# Fitting a helical minibinder to a DUF1643 protein

The binder covers a surface made mostly of loops, with a short helical stretch, on a DUF1643 domain-containing protein from Clostridioides. Hydrophobic patches here lie among acidic and basic side chains.

Target sequence: MYKNDYNKELVRGKIIITIKGNERFLLQIPYNRAKTSNEKATIIMKNPSYANANRSDQTTNRVISYIYDKFKDVGTLSIVNLFTMITPKSEELKDFIEYNNSVSWQRNKEIIKNECSNSNYIIFAWGDDVVSEHRDRENEALKIVKELKRQPYCINTLTKKGFPRHPLINKNMDFNFYKDELKRWMQERNYFI

Starting binder, 63 residues: MSEELLEKIFLVIEFFFERNADTFDDVAEFYENGKMDDEDVIEVMEDFFQELLGEIEFFLENQ

Modelled complex:
């Protein structure tokens, strides 16, 4: 049957997960490096996948691999998200955004800020979404990196719609991480690092 | 399979496609720009459907 494992060539040690009910706030991945490294990276995506401490998925494994390959000094990857709900039920789809705005948002902001403050690299990777609440969550991520004076990276270029690109599921594509286009995008929104 | 369960599985599939719609836009962009060839597109689609199967499995395990 279908199975999603963490790649033990890339991942070694204790995977940390911060979860409450059907919400995931943090998935922290210890890398398998030849030399121990205290360098950290934080990637901010849109929604958590179903990956946890015992089970991965293809999106999570792709993210793990991209950061492992391109930031060779990173020993720990923190995966955080603008929204925390792992999988909304069909009856709750239209309420999904409203739910995330009420109880969990303050906790999620604090966790994102803490992980970013402890990281040498911050990556924006939440993809396209034009609903107004998505923009509020984007603005909080921008405020966090401005406060920390840390210029984030994006994956390749911004999307055609002008958002930080979500990781593409393709192991063979040569992805790189960039600051310049994202910096201009942030400056257009009055966020200067 | 009950009608109710089948209906929920179809909703899981619909959600998965909606949540991953920008993946298709990215694939089209990179294919048009020559950054992906035919084999890359096929690989992405295979990985995409494998992830969909994982979503369905996760849903069934958590009924």
């Amino acid at each position: 049957m279908y199975k999603n494992d963490y790649n033990k060539e890339l991942v070694r040690g204790k995977i940390i997960i911060t979860i409450k009910g059907n919400e995931r706030f943090l998935l922290q991945i210890p890398y398998n490096r030849a030399k121990t490294s205290n360098e950290k990276a934080t990637i901010i995506m849109k929604n958590p996948s179903y990956a946890n401490a015992n089970r991965s998925d293809q999106t999570t494994n792709r993210v793990i691999s991209y950061i492992y390959d391109k930031f060779k000094d990173v020993g720990t990857l923190s995966i955080v998200n603008l929204f925390t709900m792992i999988t909304p039920k069909s009856e709750e789809l239209k309420d999904f955004i409203e739910y995330n705005n009420s109880v969990s948002w303050q906790r999620n902001k604090e966790i994102i800020k803490n992980e970013c403050s402890n990281s040498n690299y911050i990556i924006f990777a939440w993809g396209d979404d034009v609903v107004s609440e998505h923009r509020d969550r984007e603005n909080e991520a921008l405020k966090i990196v401005k406060e920390l004076k840390r210029q984030p990276y994006c994956i390749n270029t911004l999307t055609k719609k002008g958002f930080p690109r979500h990781p593409l599921i393709n192991k063979n594509m040569d992805f790189n991480f960039y600051k310049d286009e994202l910096k201009r995008w942030m400056q257009e929104r009055n966020y200067f690092i | 399979m009950s009608e109710e369960l089948l209906e929920k599985i179809f909703l899981v599939i619909e959600f998965f496609f909606e949540r991953n719609a920008d993946t298709f836009d990215d694939v089209a962009e990179f294919y048009e720009n020559g950054k992906m060839d035919d084999e890359d597109v096929i690989e992405v689609m295979e990985d995409f459907f494998q992830e969909l199967l994982g979503e369905i499995e996760f849903f069934l395990e958590n009924q």

On binder helix 1, F15 rests on target P88, F30 meets target L168 and M173, and D26 and E29 pair with target R165. On helix 2, D47 pairs with target R62 and F58 lies against target Y50. All structures and outcomes here are computed predictions, not measurements. Each trial edits the parent, the best binder so far.

## Trial 1

With Q50→S + E55→T, the design is expected to be a much stronger binder and becomes the parent. On helix 2, Q50 only grazes target Q58, whereas serine sits against target Y2. Position 55 moves from target Y50 to T87. Binder F15 also gains target M85 and T87, although binder E61 loses its salt bridge to target R55. Shorter side chains may let the helices settle closer, but neither edit can be credited alone.

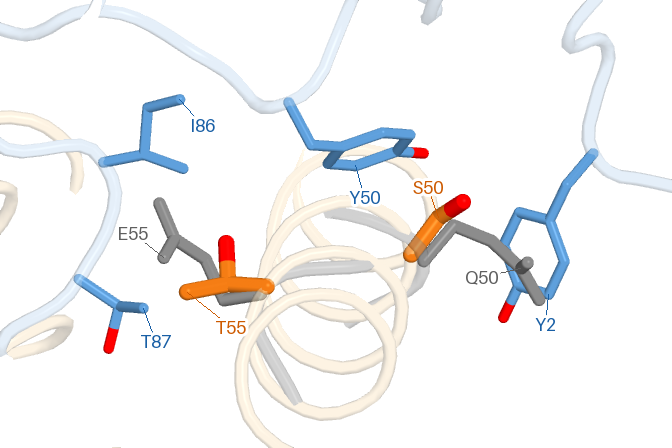
Q50→S + E55→T near target Y2, Y50 and T87, with the old binder laid onto the new pose, old side chains gray, new ones orange and target residues blue. In every panel, a dashed line is a polar contact in that particular model; the text goes by what most predictions agree on, which may be fewer bonds.

## Trial 2

R19→H + D25→Q + F30→L + F59→T is expected to give a much weaker binder, so the parent stays. On helix 1, H19 keeps target N47 but loses F83, Q25 gives up a salt bridge to target K161, and L30 scarcely reaches the patch that phenylalanine covers. On helix 2, T59 hydrogen-bonds to target T87 but leaves S90 and L93. These losses probably add up.

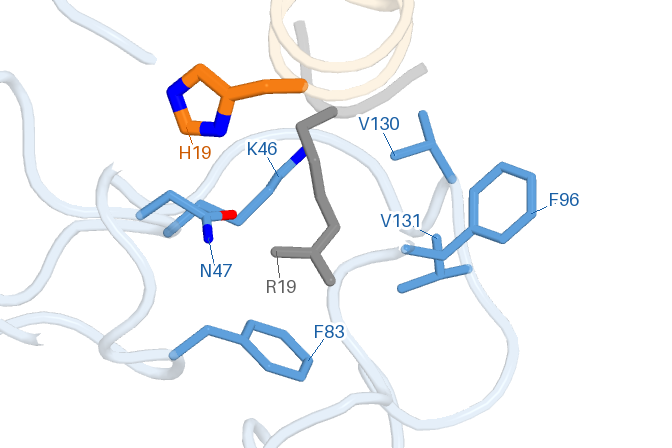
R19→H near target N47, F83 and F96.

## Trial 3

A weaker binder is expected from D22→V + S50→I, and both edits are dropped. Binder D22, on helix 1, forms a salt bridge with target K46 and a hydrogen bond to the backbone of target D128. Valine makes neither, which may outweigh relief from the nearby negative charge of D128. Binder I50 adds contact with target Q58 and the pose shifts, so the cause is uncertain.

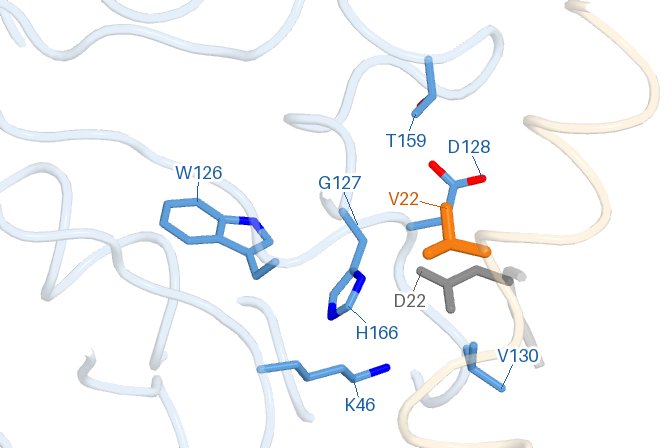
D22→V near target K46, D128 and V130.

## Trial 4

F59→I alone is expected to make a much weaker binder and is discarded. Near the end of helix 2, phenylalanine spans target T87, S90 and L93, while isoleucine reaches only T87. Binder K8 also loses target L93. Isoleucine branches at its β-carbon, next to the backbone, and that shape may fit this helical site poorly.

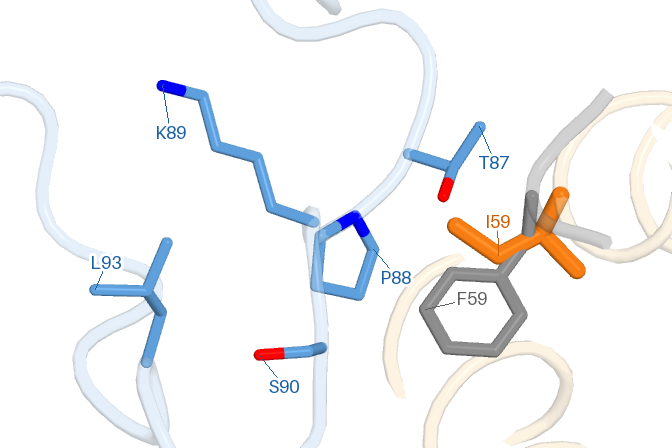
F59→I beside target T87, S90 and L93.

## Trial 5

The D40→E + T55→S variant is expected to be a weaker binder, leaving the parent in place. Both edits are conservative, yet both loosen helix 2 contacts. The longer E40 loses a salt bridge to target K171 and a hydrogen bond to target N172. S55, lacking threonine's methyl group, only brushes target T87. Either loss could account for the result.

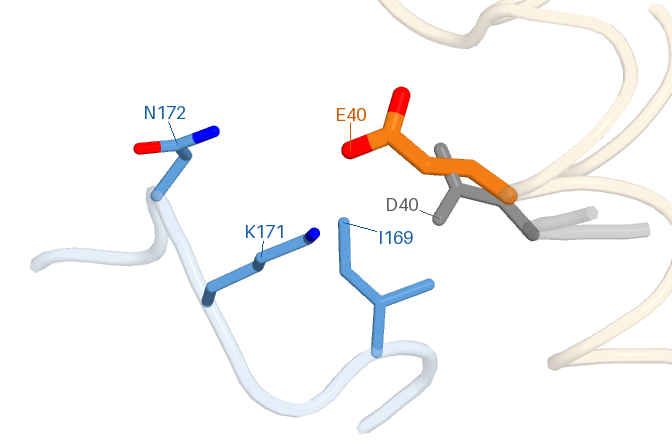
D40→E near target K171 and N172.

## Trial 6

K8→R + F59→L is expected to bind about as well as the parent and is not kept. R8, on helix 1, loses target L93, and binder L59 makes no lasting contact, while binder L11 gains target P88. Lost packing at position 59 therefore seems insufficient to explain trial 4. Side-chain shape may matter more, or other changes may compensate here.

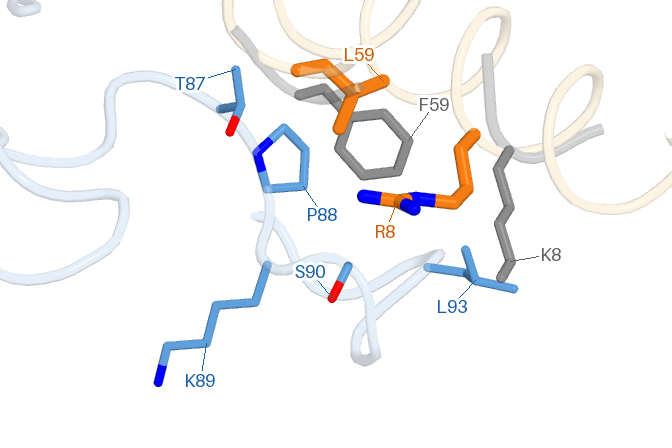
K8→R + F59→L beside target T87, S90 and L93.

## Trial 7

T23→Q is expected to yield a stronger binder and is carried forward. Threonine on helix 1 hardly reaches target L168. Glutamine lies against both L168 and target H166, and hydrogen-bonds to the histidine. This single edit accounts for the gain, probably because the longer side chain carries a polar group across the gap.

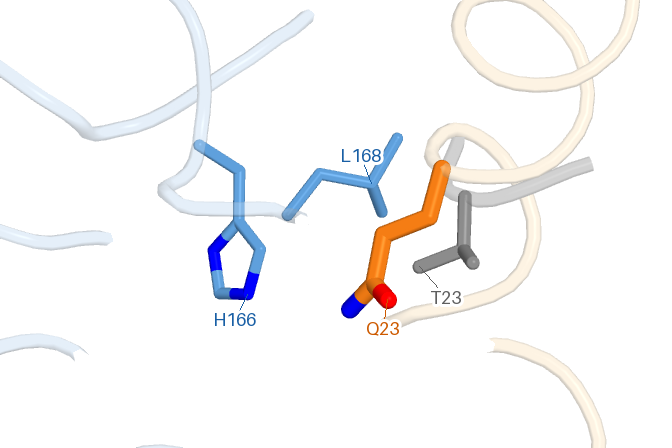
T23→Q with target H166 and L168.

## Trial 8

E57→D leaves predicted binding about the same, and the parent stays. Shortening this helix 2 side chain removes its salt bridge to target R55, suggesting that the pair contributes little. Charge pairs often do when water competes for both partners.

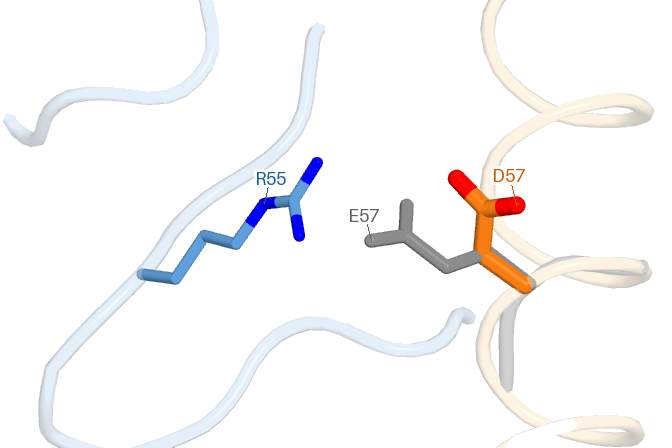
E57→D near target R55.

## Trial 9

With E51→N, an equally strong binder is expected, roughly speaking, and the edit is not adopted. Asparagine removes a helix 2 negative charge beside target D57. It keeps a hydrogen bond to target T59 but loses the one to that residue's backbone, so benefit and cost may cancel.

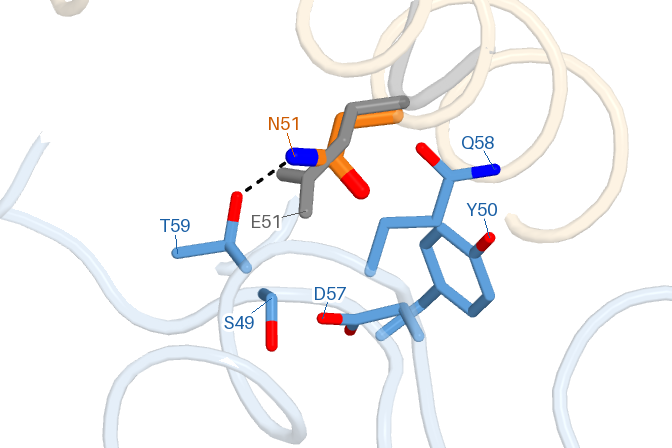
E51→N near target D57, Q58 and T59.

## Trial 10

D22→N + F30→N + F58→H + F59→I is expected to be a much weaker binder and is set aside. The variant cannot be placed reliably, so its contacts are unknown. The edits remove the charge that pairs with target K46 and replace the phenylalanines covering target L168, Y50 and T87, plausibly disturbing both helices at once. F59→I is already unfavorable alone.

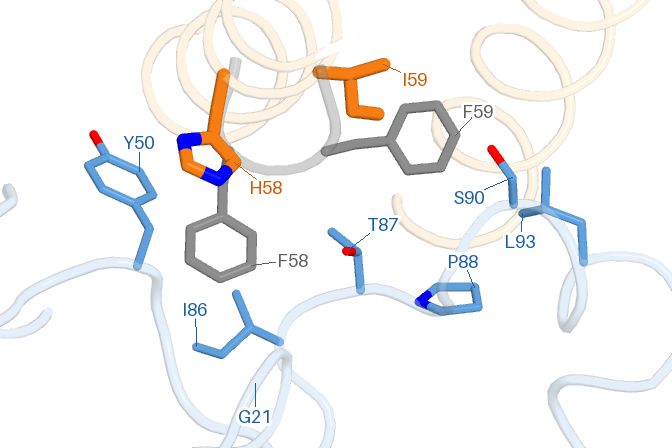
F58→H + F59→I near target Y50, I86 and T87, with the variant laid onto the parent's pose.

## Trial 11

E43→K + E51→N + E57→D + F59→N, all on helix 2, is expected to give a stronger binder and becomes the parent. Binder N51 now hydrogen-bonds to target D57 and T59 and to the backbone of target Q58 and T59. Binder N59 trades broader packing for a hydrogen bond to target T87, and binder L11 gains target P88 and F96. Binder K43 and D57 make only glancing contact.

Since E51→N and E57→D are each neutral alone, the gain presumably needs one of the other edits or the combination. Asparagine, like leucine, has no β-branch, consistent with a shape preference at binder position 59.

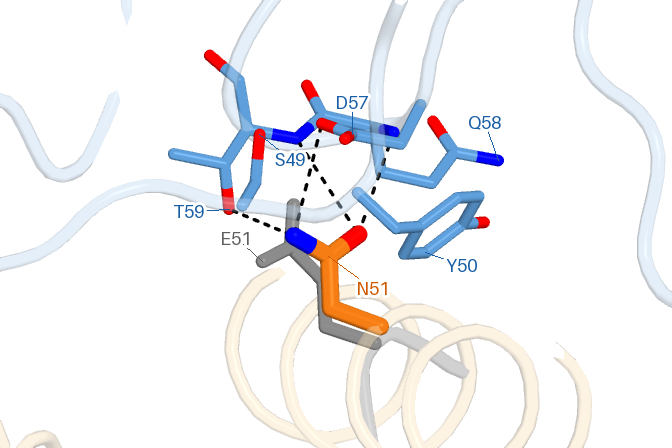
E51→N among target Y50, D57, Q58 and T59.

## Trial 12

Little change in binding is expected from E18→R + F58→Y, and neither is kept. R18, on helix 1, gains packing against target F96, while binder Y58 covers target Y50, I86 and T87 just as phenylalanine does. Binder N51 loses its hydrogen bond to target D57, possibly offsetting the added contact.

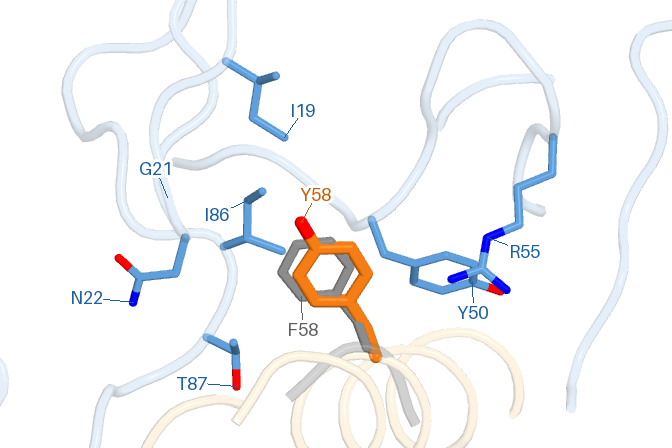
F58→Y near target Y50, I86 and T87.

## Trial 13

L11→K is expected to make a binder of similar strength, so leucine stays. Lysine on helix 1 still lies against target P88 and F96. It exchanges packing on target E91 and L93 for a salt bridge to D95 and a hydrogen bond to the E92 backbone. The polar gains may merely repay the lost packing.

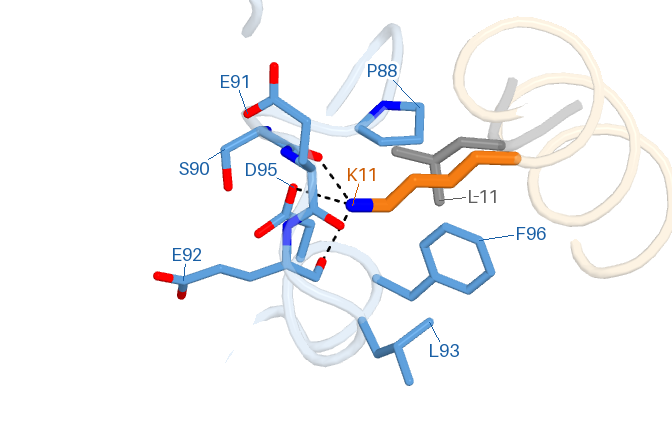
L11→K among target P88, E92, D95 and F96.

## Trial 14

The design with E18→H + D26→W is expected to be a weaker binder and is dropped. On helix 1, H18 meets target F96, and W26 spreads over target G127, D128, T159 and H166. However, the salt bridge from binder D26 to target R165 disappears, and binder Q23 loses target L168. The added bulk seems a poor substitute for these contacts.

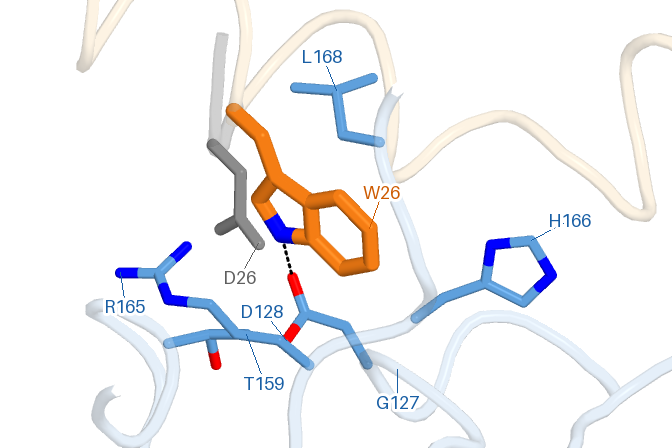
D26→W near target D128, R165 and H166.

## Trial 15

D26→Y + E32→R + M36→Y + K43→R is expected to produce a weaker binder, and the parent stands. Binder Y26 hydrogen-bonds to target D128 but again forfeits the R165 salt bridge, while binder R32 brings positive charge near target K160. Binder Y36, in the loop, and R43 both contact target I169, but binder N51 loses part of its network. Poorer charge matching is a plausible cause, though no edit is isolated.

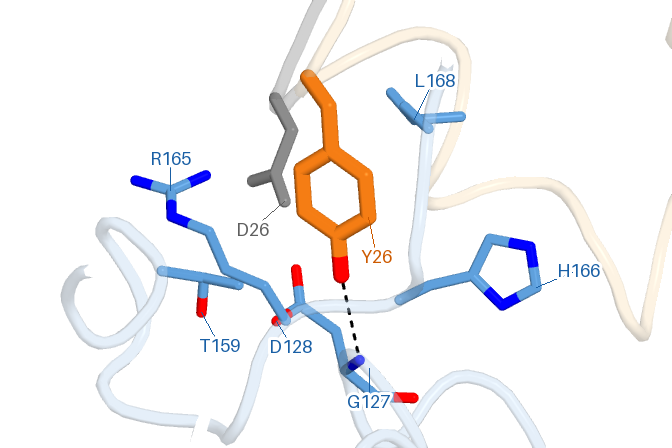
D26→Y near target D128, R165 and L168.

## Trial 16

With L53→M + F58→Y, the binder is expected to be about as strong as the parent, which is retained. Both helix 2 positions keep their partners: target Y2 for methionine, and target Y50, I86 and T87 for tyrosine. Helix 1 contacts rearrange around target F96 without evident net effect. Position 58 appears to accept either ring.

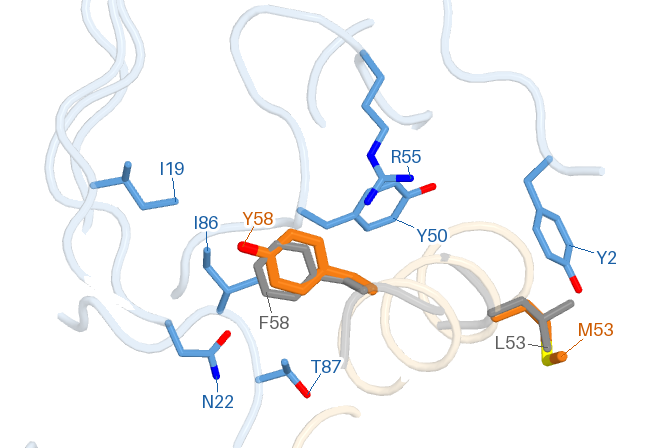
L53→M + F58→Y near target Y2, Y50 and I86.

## Trial 17

L53→M alone leaves expected binding essentially unchanged and is not carried forward. This time methionine has no persistent contact with target Y2, which suggests that the packing at this position matters little.

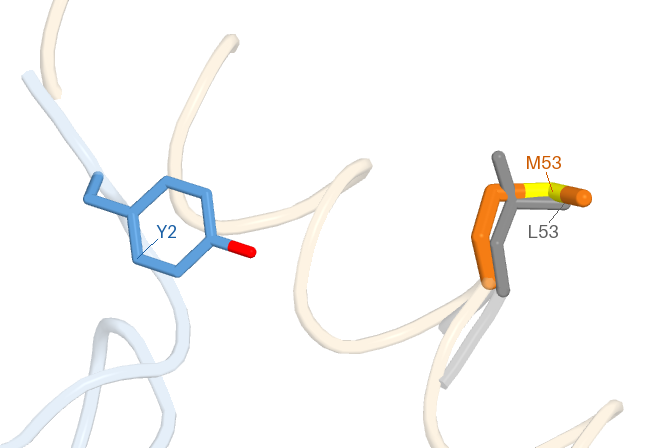
L53→M with target Y2.

## Trial 18

R19→T + D22→L + K43→H + N51→K is expected to give a much weaker binder and is rejected. No reliable pose emerges, so only the parent's contacts offer clues. There, binder R19 pairs with target E98, D22 pairs with target K46, and N51 hydrogen-bonds around target T59. Replacing all three probably dismantles polar anchors on both helices.

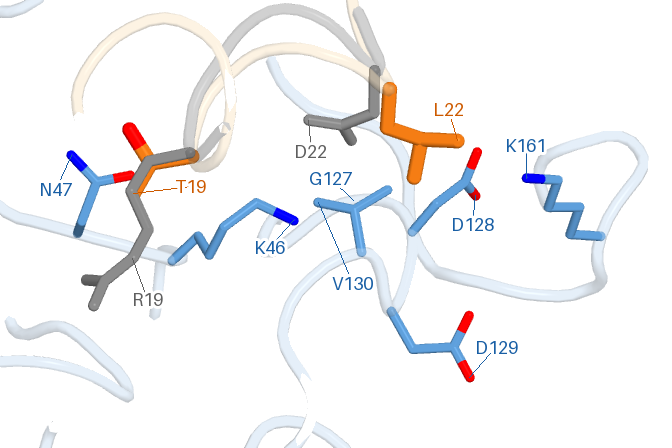
R19→T + D22→L near target K46, N47 and D128, with the variant laid onto the parent's pose.

## What the target asks of a binder

The best design comes from trial 11 and carries T23→Q + E43→K + Q50→S + E51→N + E55→T + E57→D + F59→N. Its interface is confidently modelled, and it is expected to be a much stronger binder than the start.

Final sequence: MSEELLEKIFLVIEFFFERNADQFDDVAEFYENGKMDDEDVIKVMEDFFSNLLGTIDFNLENQ

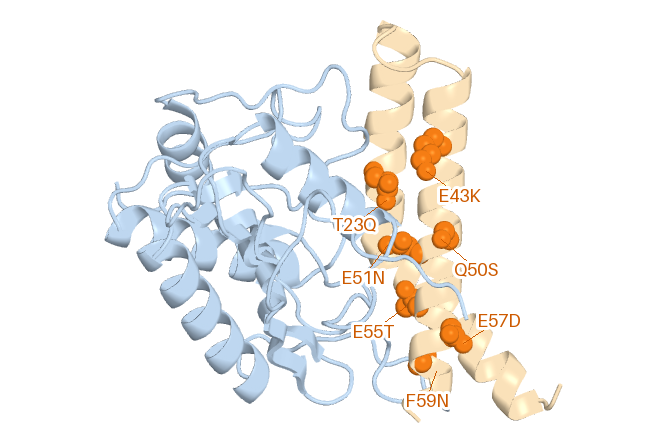
The final complex, with the target pale blue, the binder pale orange and side chains that differ from the start as orange spheres.

On helix 1, the predictions favor glutamine at 23 reaching target L168, the only gain traced to a single edit. They also favor keeping R19 near target N47 and E98, D22 at target K46, D26 at target R165 and F30 over target L168, although this evidence comes from combined edits. Binder F15, never edited, covers the target loop from M85 to P88.

On helix 2, the favored pattern is a small serine at 50 with threonine at 55, aspartate at 40 facing target K171, and phenylalanine or tyrosine at 58 against target Y50. Asparagines at 51 and 59, adopted within a larger set of edits, supply hydrogen bonds to target T59 and T87 respectively. Binder positions 11, 53 and 57 tolerate the substitutions tried.

The predictions disfavor designs that put a β-branched residue at binder position 59, replace D26 with a large aromatic, or remove several anchors together. Extra contacts alone do not ensure stronger predicted binding, particularly when they displace an existing interaction.